# Substitutions in a minibinder against a histidine kinase

The target is a histidine kinase from a Poribacteria bacterium, possibly a single domain of it.

Target sequence: MIHTLVRDWMAQELSTAEPQTEIVEAYQLMLTDQIRRLPVVTANRLVGIVTLSDLYRVFDLLSNTEQTLSQKLEQMTVGEVMTPDPVTVAEDATVGEAAQKMLENKISGLPVVDPVGVNLVGIITESDIFRIVAQEWSTRRHGSIQLPRRST

Starting binder sequence: SFEEQVEKLFSKLDKLAQVDDEDIKKKAKELKKELKEAKKGGKPNSKIFVIFFLLIFGLFNELMNQQ

This is the structural model for those sequences.
């Protein structure tokens, strides 16, 4: 486990957004793909991350407008609500290093970048870490049981 | 069905209108009014439905974070 690389367990078929993506569209994508976070990219360069929790917090920004809440929400973009320049992990880092970054930064998922640190190549989450641990436990106690992989 | 999903949204708003938080109650009543107006124009399209879904679940998230 301490020698397991992020690239071996990361999700590689990614749903992503761009800064100009409407937040309603991003929310729809999260619901459809059953994911709670979207890396935000420009030409495959990672520029941010937006989470389901980020989207749910926009309500308070809308409650003091003259427009209806639905009208204002329809105009908002991912770039307005995302966390820019997110904490990342390299694909050739260990899972232990990814777990440490999650704990230190109090976050549950990390975008994975190439070794240069520019291009998005995956995402790894606490659920992925738990699946690694659960598979190791099952292999030692109950034989080889392949647990289903969770996406982002 | 779509009609069932819209009725679920109204049910959630009714629950939010009952909570012991005056700001959330007020927001829930405002959203209920907006949803009623959207329903009067015919059945809301999928985008409008997603908008209300986001706003209503945002209120639940606000409620859960008030500790």

All structures and binding effects described here are computed predictions, not laboratory measurements.

## Variant 1

The binder receives Lys27Met in its second helix and Gly58Trp in its third. Lys27 lies against target Phe59, and Gly58 grazes target Tyr56.

The variant is predicted to bind far worse than the starting design, which remains the current lead. No reliable pose emerges. Tryptophan may be too bulky for a site that held glycine, though Met27 could also contribute.

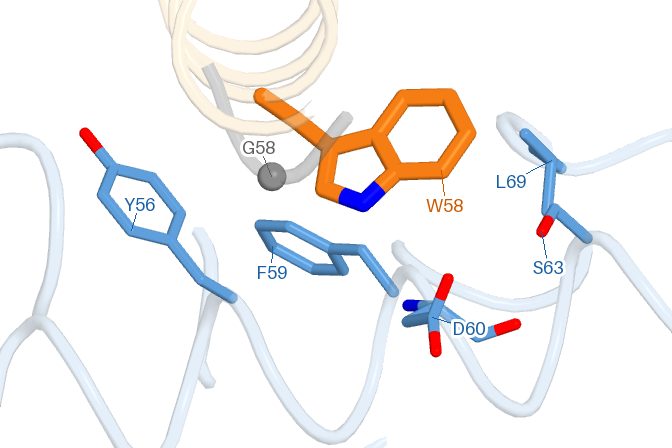
Gly58Trp near target Tyr56 and Phe59, with the old side chain gray, the new one orange and target residues blue. Here and below, any dashes link polar atoms that lie close in one sampled model; a bond that most other predictions lack is treated as absent in the text.

## Variant 2

Phe53Tyr and Leu54Ala alter neighbors in the binder's third helix. Phe53 brushes target Tyr27, while Leu54 nestles among target Tyr27, Leu55, Tyr56 and Leu73.

Predicted affinity falls sharply, and the binder's placement becomes uncertain. Shortening Leu54 probably leaves a hydrophobic hollow unfilled, a likelier cause than the hydroxyl added at 53.

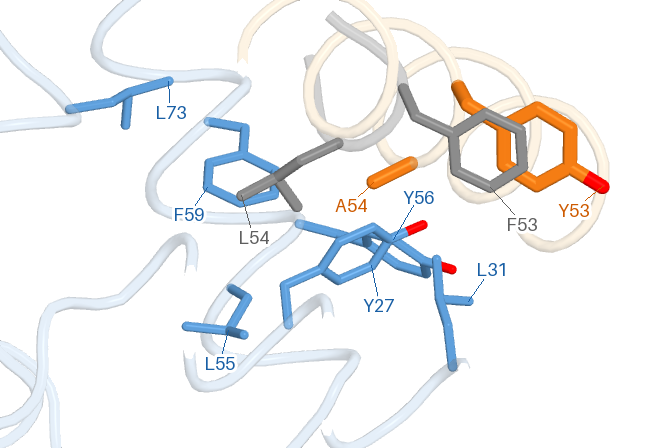
Leu54Ala and Phe53Tyr with target Tyr27, Leu55, Tyr56 and Leu73.

## Variant 3

Val50Trp and Asn61Tyr put aromatic rings toward opposite ends of the third helix. Val50 touches target Val24, Tyr27 and Gln28, and Asn61 meets target Tyr56.

The modelled interface improves greatly, making this the current lead. Trp50 gives up target Val24 but reaches Leu31. Tyr61 rests against target Ser53, Tyr56 and Arg57, hydrogen bonding to the serine and arginine. Both larger side chains plausibly cover more surface, and their contributions cannot be separated.

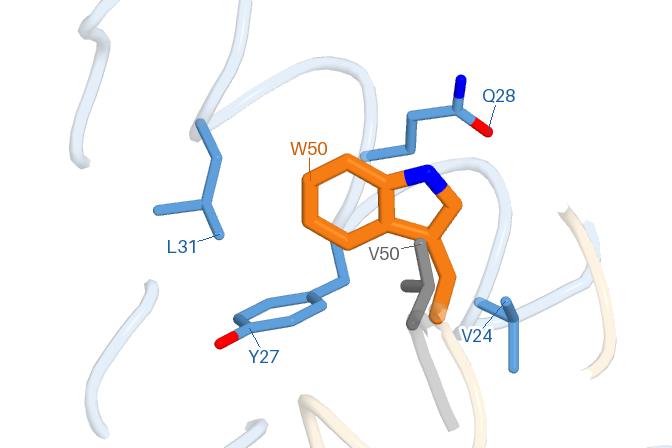
Val50Trp beside target Val24, Tyr27, Gln28 and Leu31.

## Variant 4

This variant combines Leu31Val, Ile51Thr and Glu62Lys. Binder Leu31 contacts target Leu69, Ile51 meets target Val24, Ser70, Leu73 and Glu74, and Glu62 skims target Phe59.

It ranks better, and all three substitutions carry forward. Thr51 stays against target Ser70 and Glu74 and hydrogen bonds to the latter, while Val31 makes only glancing contact and Lys62 none that persists. Binder Trp50 gains target Thr32, although binder Lys47 loses its salt bridge to Glu74. Threonine may suit this partly polar spot better than isoleucine.

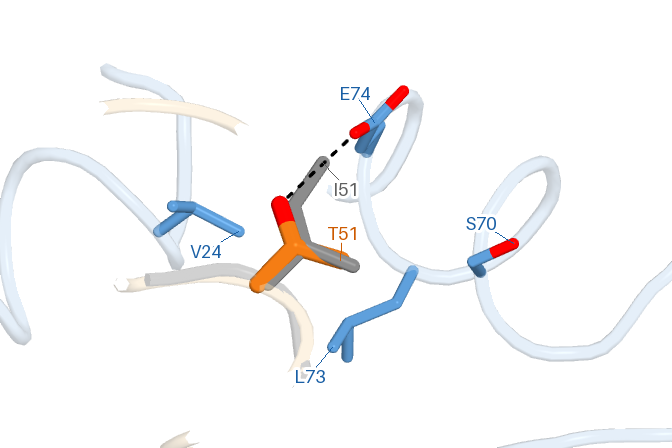
Ile51Thr with target Val24, Ser70, Leu73 and Glu74.

## Variant 5

Phe52Arg and Leu54Lys introduce positive charges. Phe52 leans on target Ser70, and Leu54 occupies the hollow around target Tyr27 and Leu73.

Together they are predicted to impair binding severely, leaving no dependable pose. Burying lysine among hydrophobic groups is a likely cost, though Arg52 may add its own.

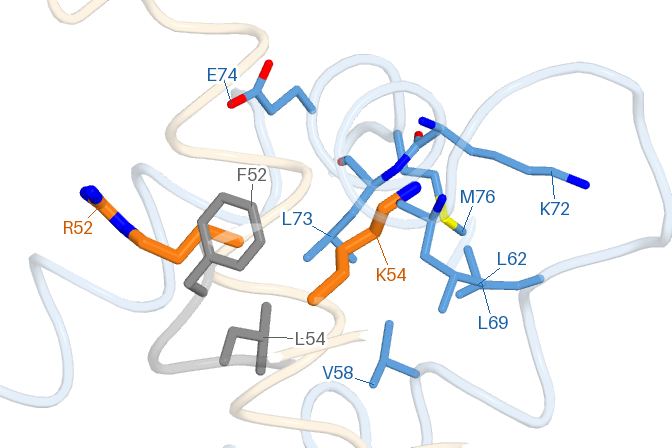
Leu54Lys and Phe52Arg overlaid on the lead's pose, near target Leu69, Leu73 and Glu74.

## Variant 6

The substitutions are Ser46Thr, Leu55Phe and Tyr61Glu. Ser46 hydrogen bonds to target Gln28, and Tyr61 to target Arg57 while touching Tyr56. Binder Leu55 sits against target Phe59, Leu69, Ser70 and Leu73.

The variant ranks far worse and cannot be placed with confidence. Phenylalanine may crowd the site at 55, and glutamate removes the ring at 61.

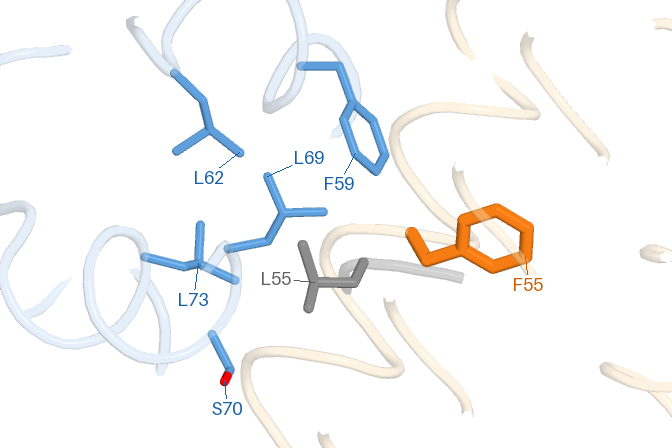
Leu55Phe overlaid on the lead's pose, among target Phe59, Leu69 and Leu73.

## Variant 7

Leu55Asp and Tyr61Phe revisit the binder leucine beside target Phe59 and the tyrosine bonded to target Arg57.

Predicted affinity drops steeply, with no convincing arrangement of the chains. Aspartate would bring charge into a greasy patch, and phenylalanine lacks tyrosine's hydroxyl, so both are plausible liabilities.

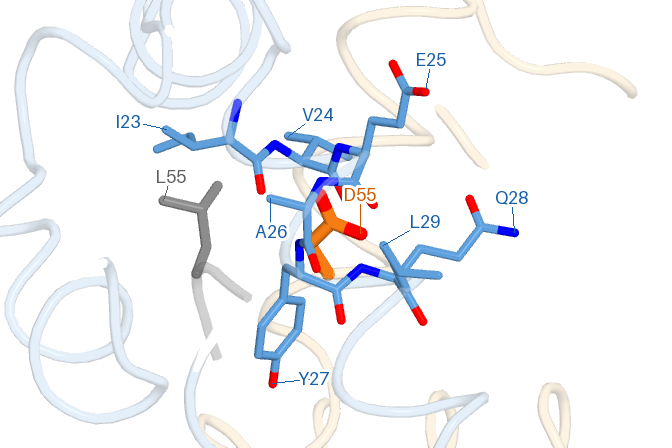
Leu55Asp overlaid on the lead's pose, with target Ile23 through Leu29.

## Variant 8

Glu34Ser joins Trp50Phe and Thr51Pro. Glu34, in the second helix, touches target Thr68 and hydrogen bonds to the backbone of Leu69 and Ser70 and to the Ser70 side chain. Trp50 covers target Tyr27, Gln28, Leu31 and Thr32, and Thr51 bonds to target Glu74.

This combination is predicted to bind much worse, and its pose is unresolved. Serine probably cannot reach glutamate's partners, and proline may distort the third helix.

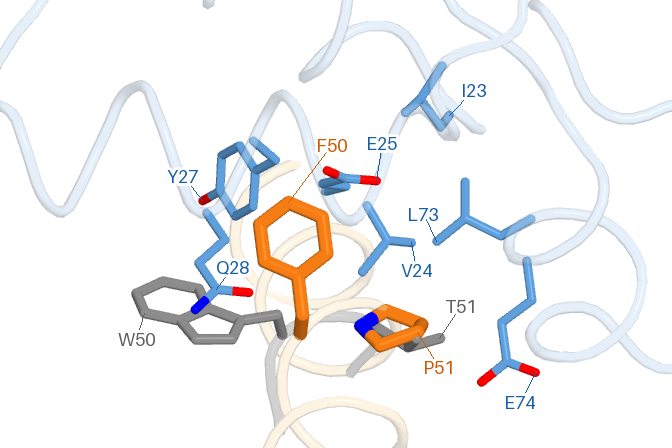
Trp50Phe and Thr51Pro overlaid on the lead's pose, near target Tyr27, Gln28 and Glu74.

## Variant 9

Next come Phe53Arg and Gly58Ala. Phe53 now lies against target Tyr27 and Leu31, while Gly58 only brushes target Tyr56 and Phe59.

The modelled interface improves, and this becomes the current lead. Arg53 keeps the old contacts and adds a hydrogen bond to target Tyr27. Ala58 settles against both target rings, and binder Tyr61 makes closer contact with target Arg57. Alanine may fill a small gap and steady the helix, but neither substitution is tested alone.

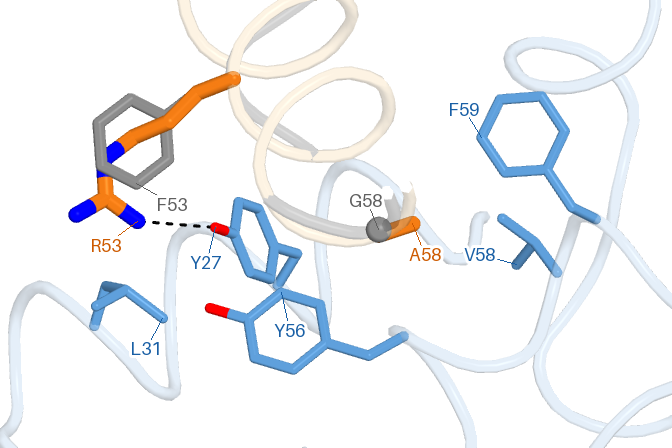
Phe53Arg and Gly58Ala with target Tyr27, Leu31, Tyr56 and Phe59.

## Variant 10

Lys27Leu, Ala58Gln and Gln66Ser are applied together. Lys27 and Ala58 both touch target Phe59, Ala58 also meets Tyr56, and Gln66, in the binder's tail, has no lasting partner.

The result ranks much worse. Without a trustworthy pose, the contacts cannot show which substitution is responsible.

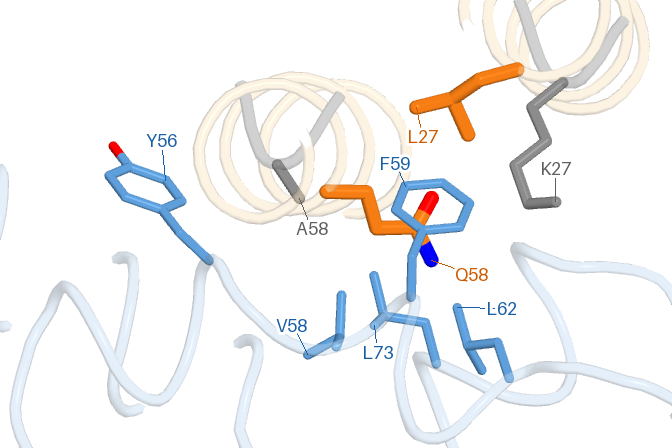
Ala58Gln and Lys27Leu overlaid on the lead's pose, near target Tyr56 and Phe59.

## Variant 11

Here Ala58Gln is paired with Phe57Asp. Both original residues rest against target Tyr56, and Ala58 against Phe59 too.

Predicted affinity is essentially unchanged, so the current lead stays. Gln58 keeps alanine's contacts and hydrogen bonds to the backbone of target Leu55. Asp57 bonds to target Tyr27 as binder Arg53 lets go of it, and binder Lys62 forms a salt bridge with target Asp60. Gains and losses may cancel. Glutamine can fit at 58, which casts suspicion on Lys27Leu in variant 10.

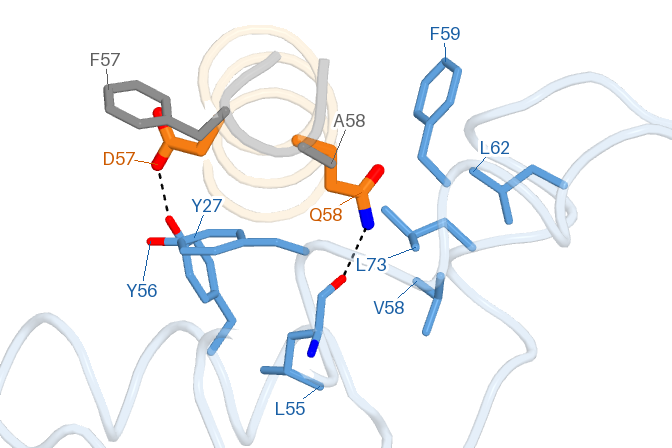
Ala58Gln and Phe57Asp with target Tyr27, Leu55, Tyr56 and Phe59.

## Variant 12

This variant carries Val31Pro, Glu34Gln and Phe57Asn. Val31 grazes target Leu69, Glu34 bonds to target Leu69 and Ser70, and Phe57 touches target Tyr56.

The modelled interface deteriorates badly. Pro31 and Gln34 hold no stable contact, and binder Glu30 takes over the backbone hydrogen bonds. Asn57 bonds to target Tyr27, which Arg53 no longer does. Proline may disturb the second helix, and neutral glutamine may hold the target backbone less well than glutamate.

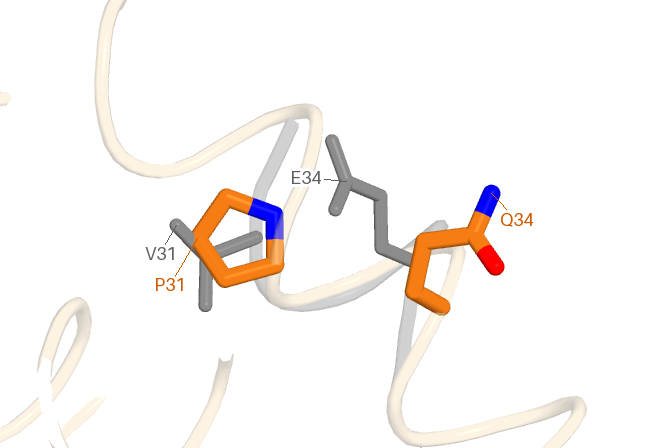
Glu34Gln and Val31Pro, with the lead overlaid on the variant's pose and no target residue near enough to draw.

## Variant 13

Trp50Leu, Leu55Trp and Leu59Ile reshape the third helix. Trp50 spans target Tyr27 to Thr32, and binder Leu55 and Leu59 both contact target Phe59.

The variant is predicted to bind far worse. The binder shifts: Leu50 loses target Leu31 and Thr32, Trp55 loses target Ser70 and Leu73, and Ile59 disengages. The bulk at 55 may pry the binder out of position.

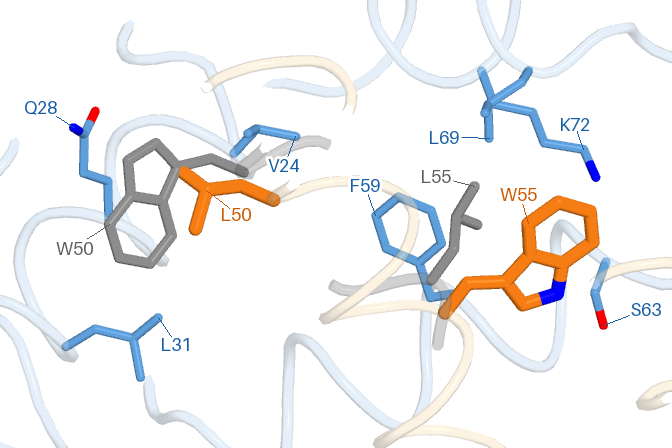
Trp50Leu and Leu55Trp with target Val24, Gln28, Phe59 and Leu69.

## Variant 14

Thr51Ile and Tyr61Phe each remove a hydroxyl. Thr51 hydrogen bonds to target Glu74, and Tyr61 to target Arg57.

Predicted affinity falls a long way. Ile51 regains target Val24 and Leu73, Phe61 touches target Ser53, Tyr56 and Arg57, and binder Lys47 recovers its salt bridge. Both hydrogen bonds disappear, however, suggesting that at least one matters more than the added contact.

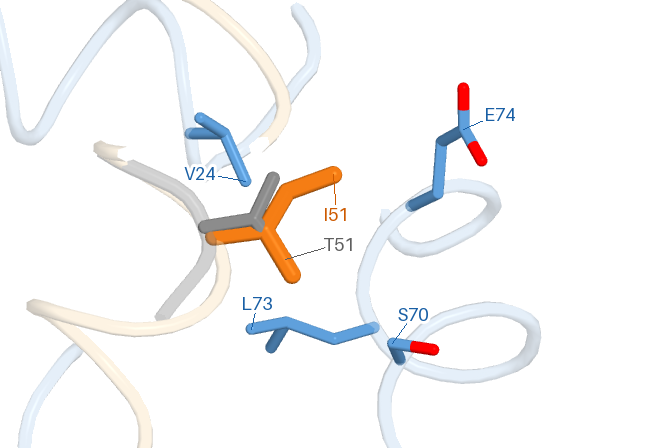
Thr51Ile beside target Val24, Ser70, Leu73 and Glu74.

## Variant 15

Glu34Gln accompanies Leu54Asn and Leu55Phe. Glu34 bonds to target Leu69 and Ser70, while the two binder leucines cover the hydrophobic surface from target Ile23 and Tyr27 to Phe59 and Leu73.

It ranks far worse, with no credible pose. Each position has already changed in a poorly ranked variant, and polar asparagine seems especially ill suited to the hollow at 54.

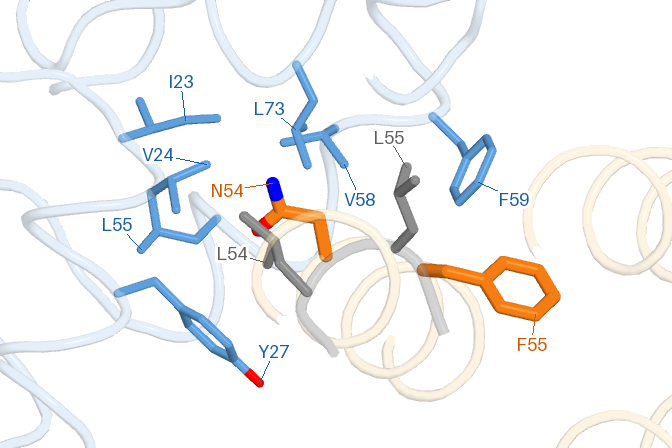
Leu54Asn and Leu55Phe overlaid on the lead's pose, near target Tyr27, Phe59 and Leu73.

## Variant 16

Lys27Tyr and Ala58Phe place rings at two binder positions that touch target Phe59.

The pair is predicted to impair binding heavily. Tyr27 keeps that contact, and Phe58 extends to target Leu55, Val58, Leu62 and Leu73. Meanwhile, binder Leu54 loses target Leu55 and Tyr56, and binder Leu55 loses target Phe59. The ring at 58 appears to displace the leucines, though the substitution at 27 may share the blame.

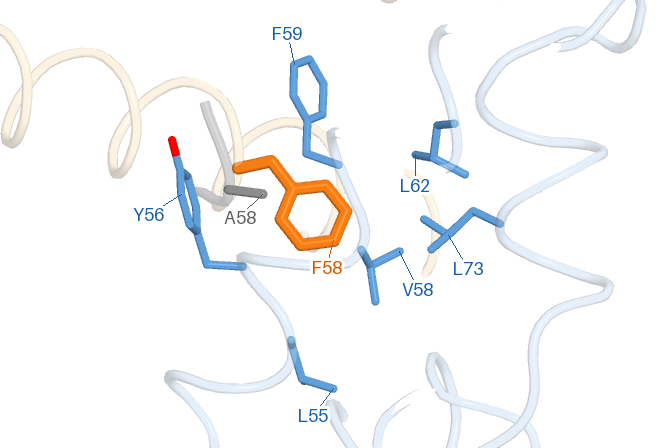
Ala58Phe among target Leu55, Tyr56, Val58, Phe59, Leu62 and Leu73.

## Variant 17

The binder receives Glu30Gln and Trp50Phe. Glu30 rests on target Leu69, and Trp50 on target Tyr27, Gln28, Leu31 and Thr32.

The variant ranks about level with the current lead, which is retained. Gln30 keeps its contact, and Phe50 loses only target Thr32. A smaller ring seems sufficient here, pointing to Ser34 or Pro51 as the problem in variant 8.

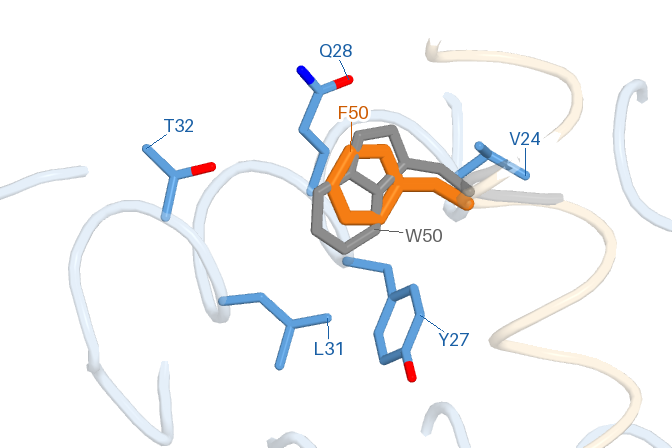
Trp50Phe with target Tyr27, Gln28, Leu31 and Thr32.

## The final design

Variant 9 is the best overall, with a confidently modelled interface, and is predicted to bind far better than the starting design. It carries Leu31Val, Val50Trp, Ile51Thr, Phe53Arg, Gly58Ala, Asn61Tyr and Glu62Lys.

Final sequence: SFEEQVEKLFSKLDKLAQVDDEDIKKKAKEVKKELKEAKKGGKPNSKIFWTFRLLIFALFYKLMNQQ

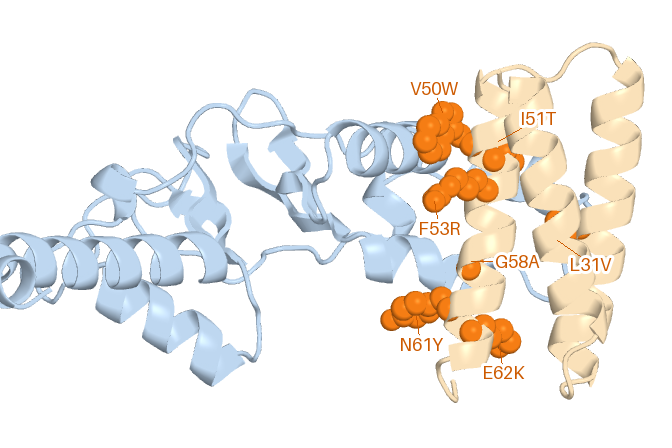
The final complex, with the target pale blue, the binder pale orange and substituted side chains as orange spheres.

## What this target wants

Because substitutions always came in groups, these preferences are inferences. The predictions favor leucines at binder positions 54 and 55, covering the hydrophobic surface around target Tyr27, Tyr56, Phe59, Leu69 and Leu73. Beside them, alanine suits 58, with glutamine tolerated, while an aromatic ring at 50 covers target Gln28 and Leu31.

Around this core, the predictions favor hydrogen bonds from binder Glu34 to target Leu69 and Ser70, Thr51 to Glu74, and Tyr61 to Arg57. Binder Arg53 also suits target Tyr27, although that bond seems replaceable. Lys27 is worth keeping against target Phe59, since every variant replacing it ranks far worse.

The predictions disfavor small, polar or charged residues at 54, charge at 55, large rings at 55 or 58, prolines within the contacting helices, and removing the hydroxyls at 51 and 61 together.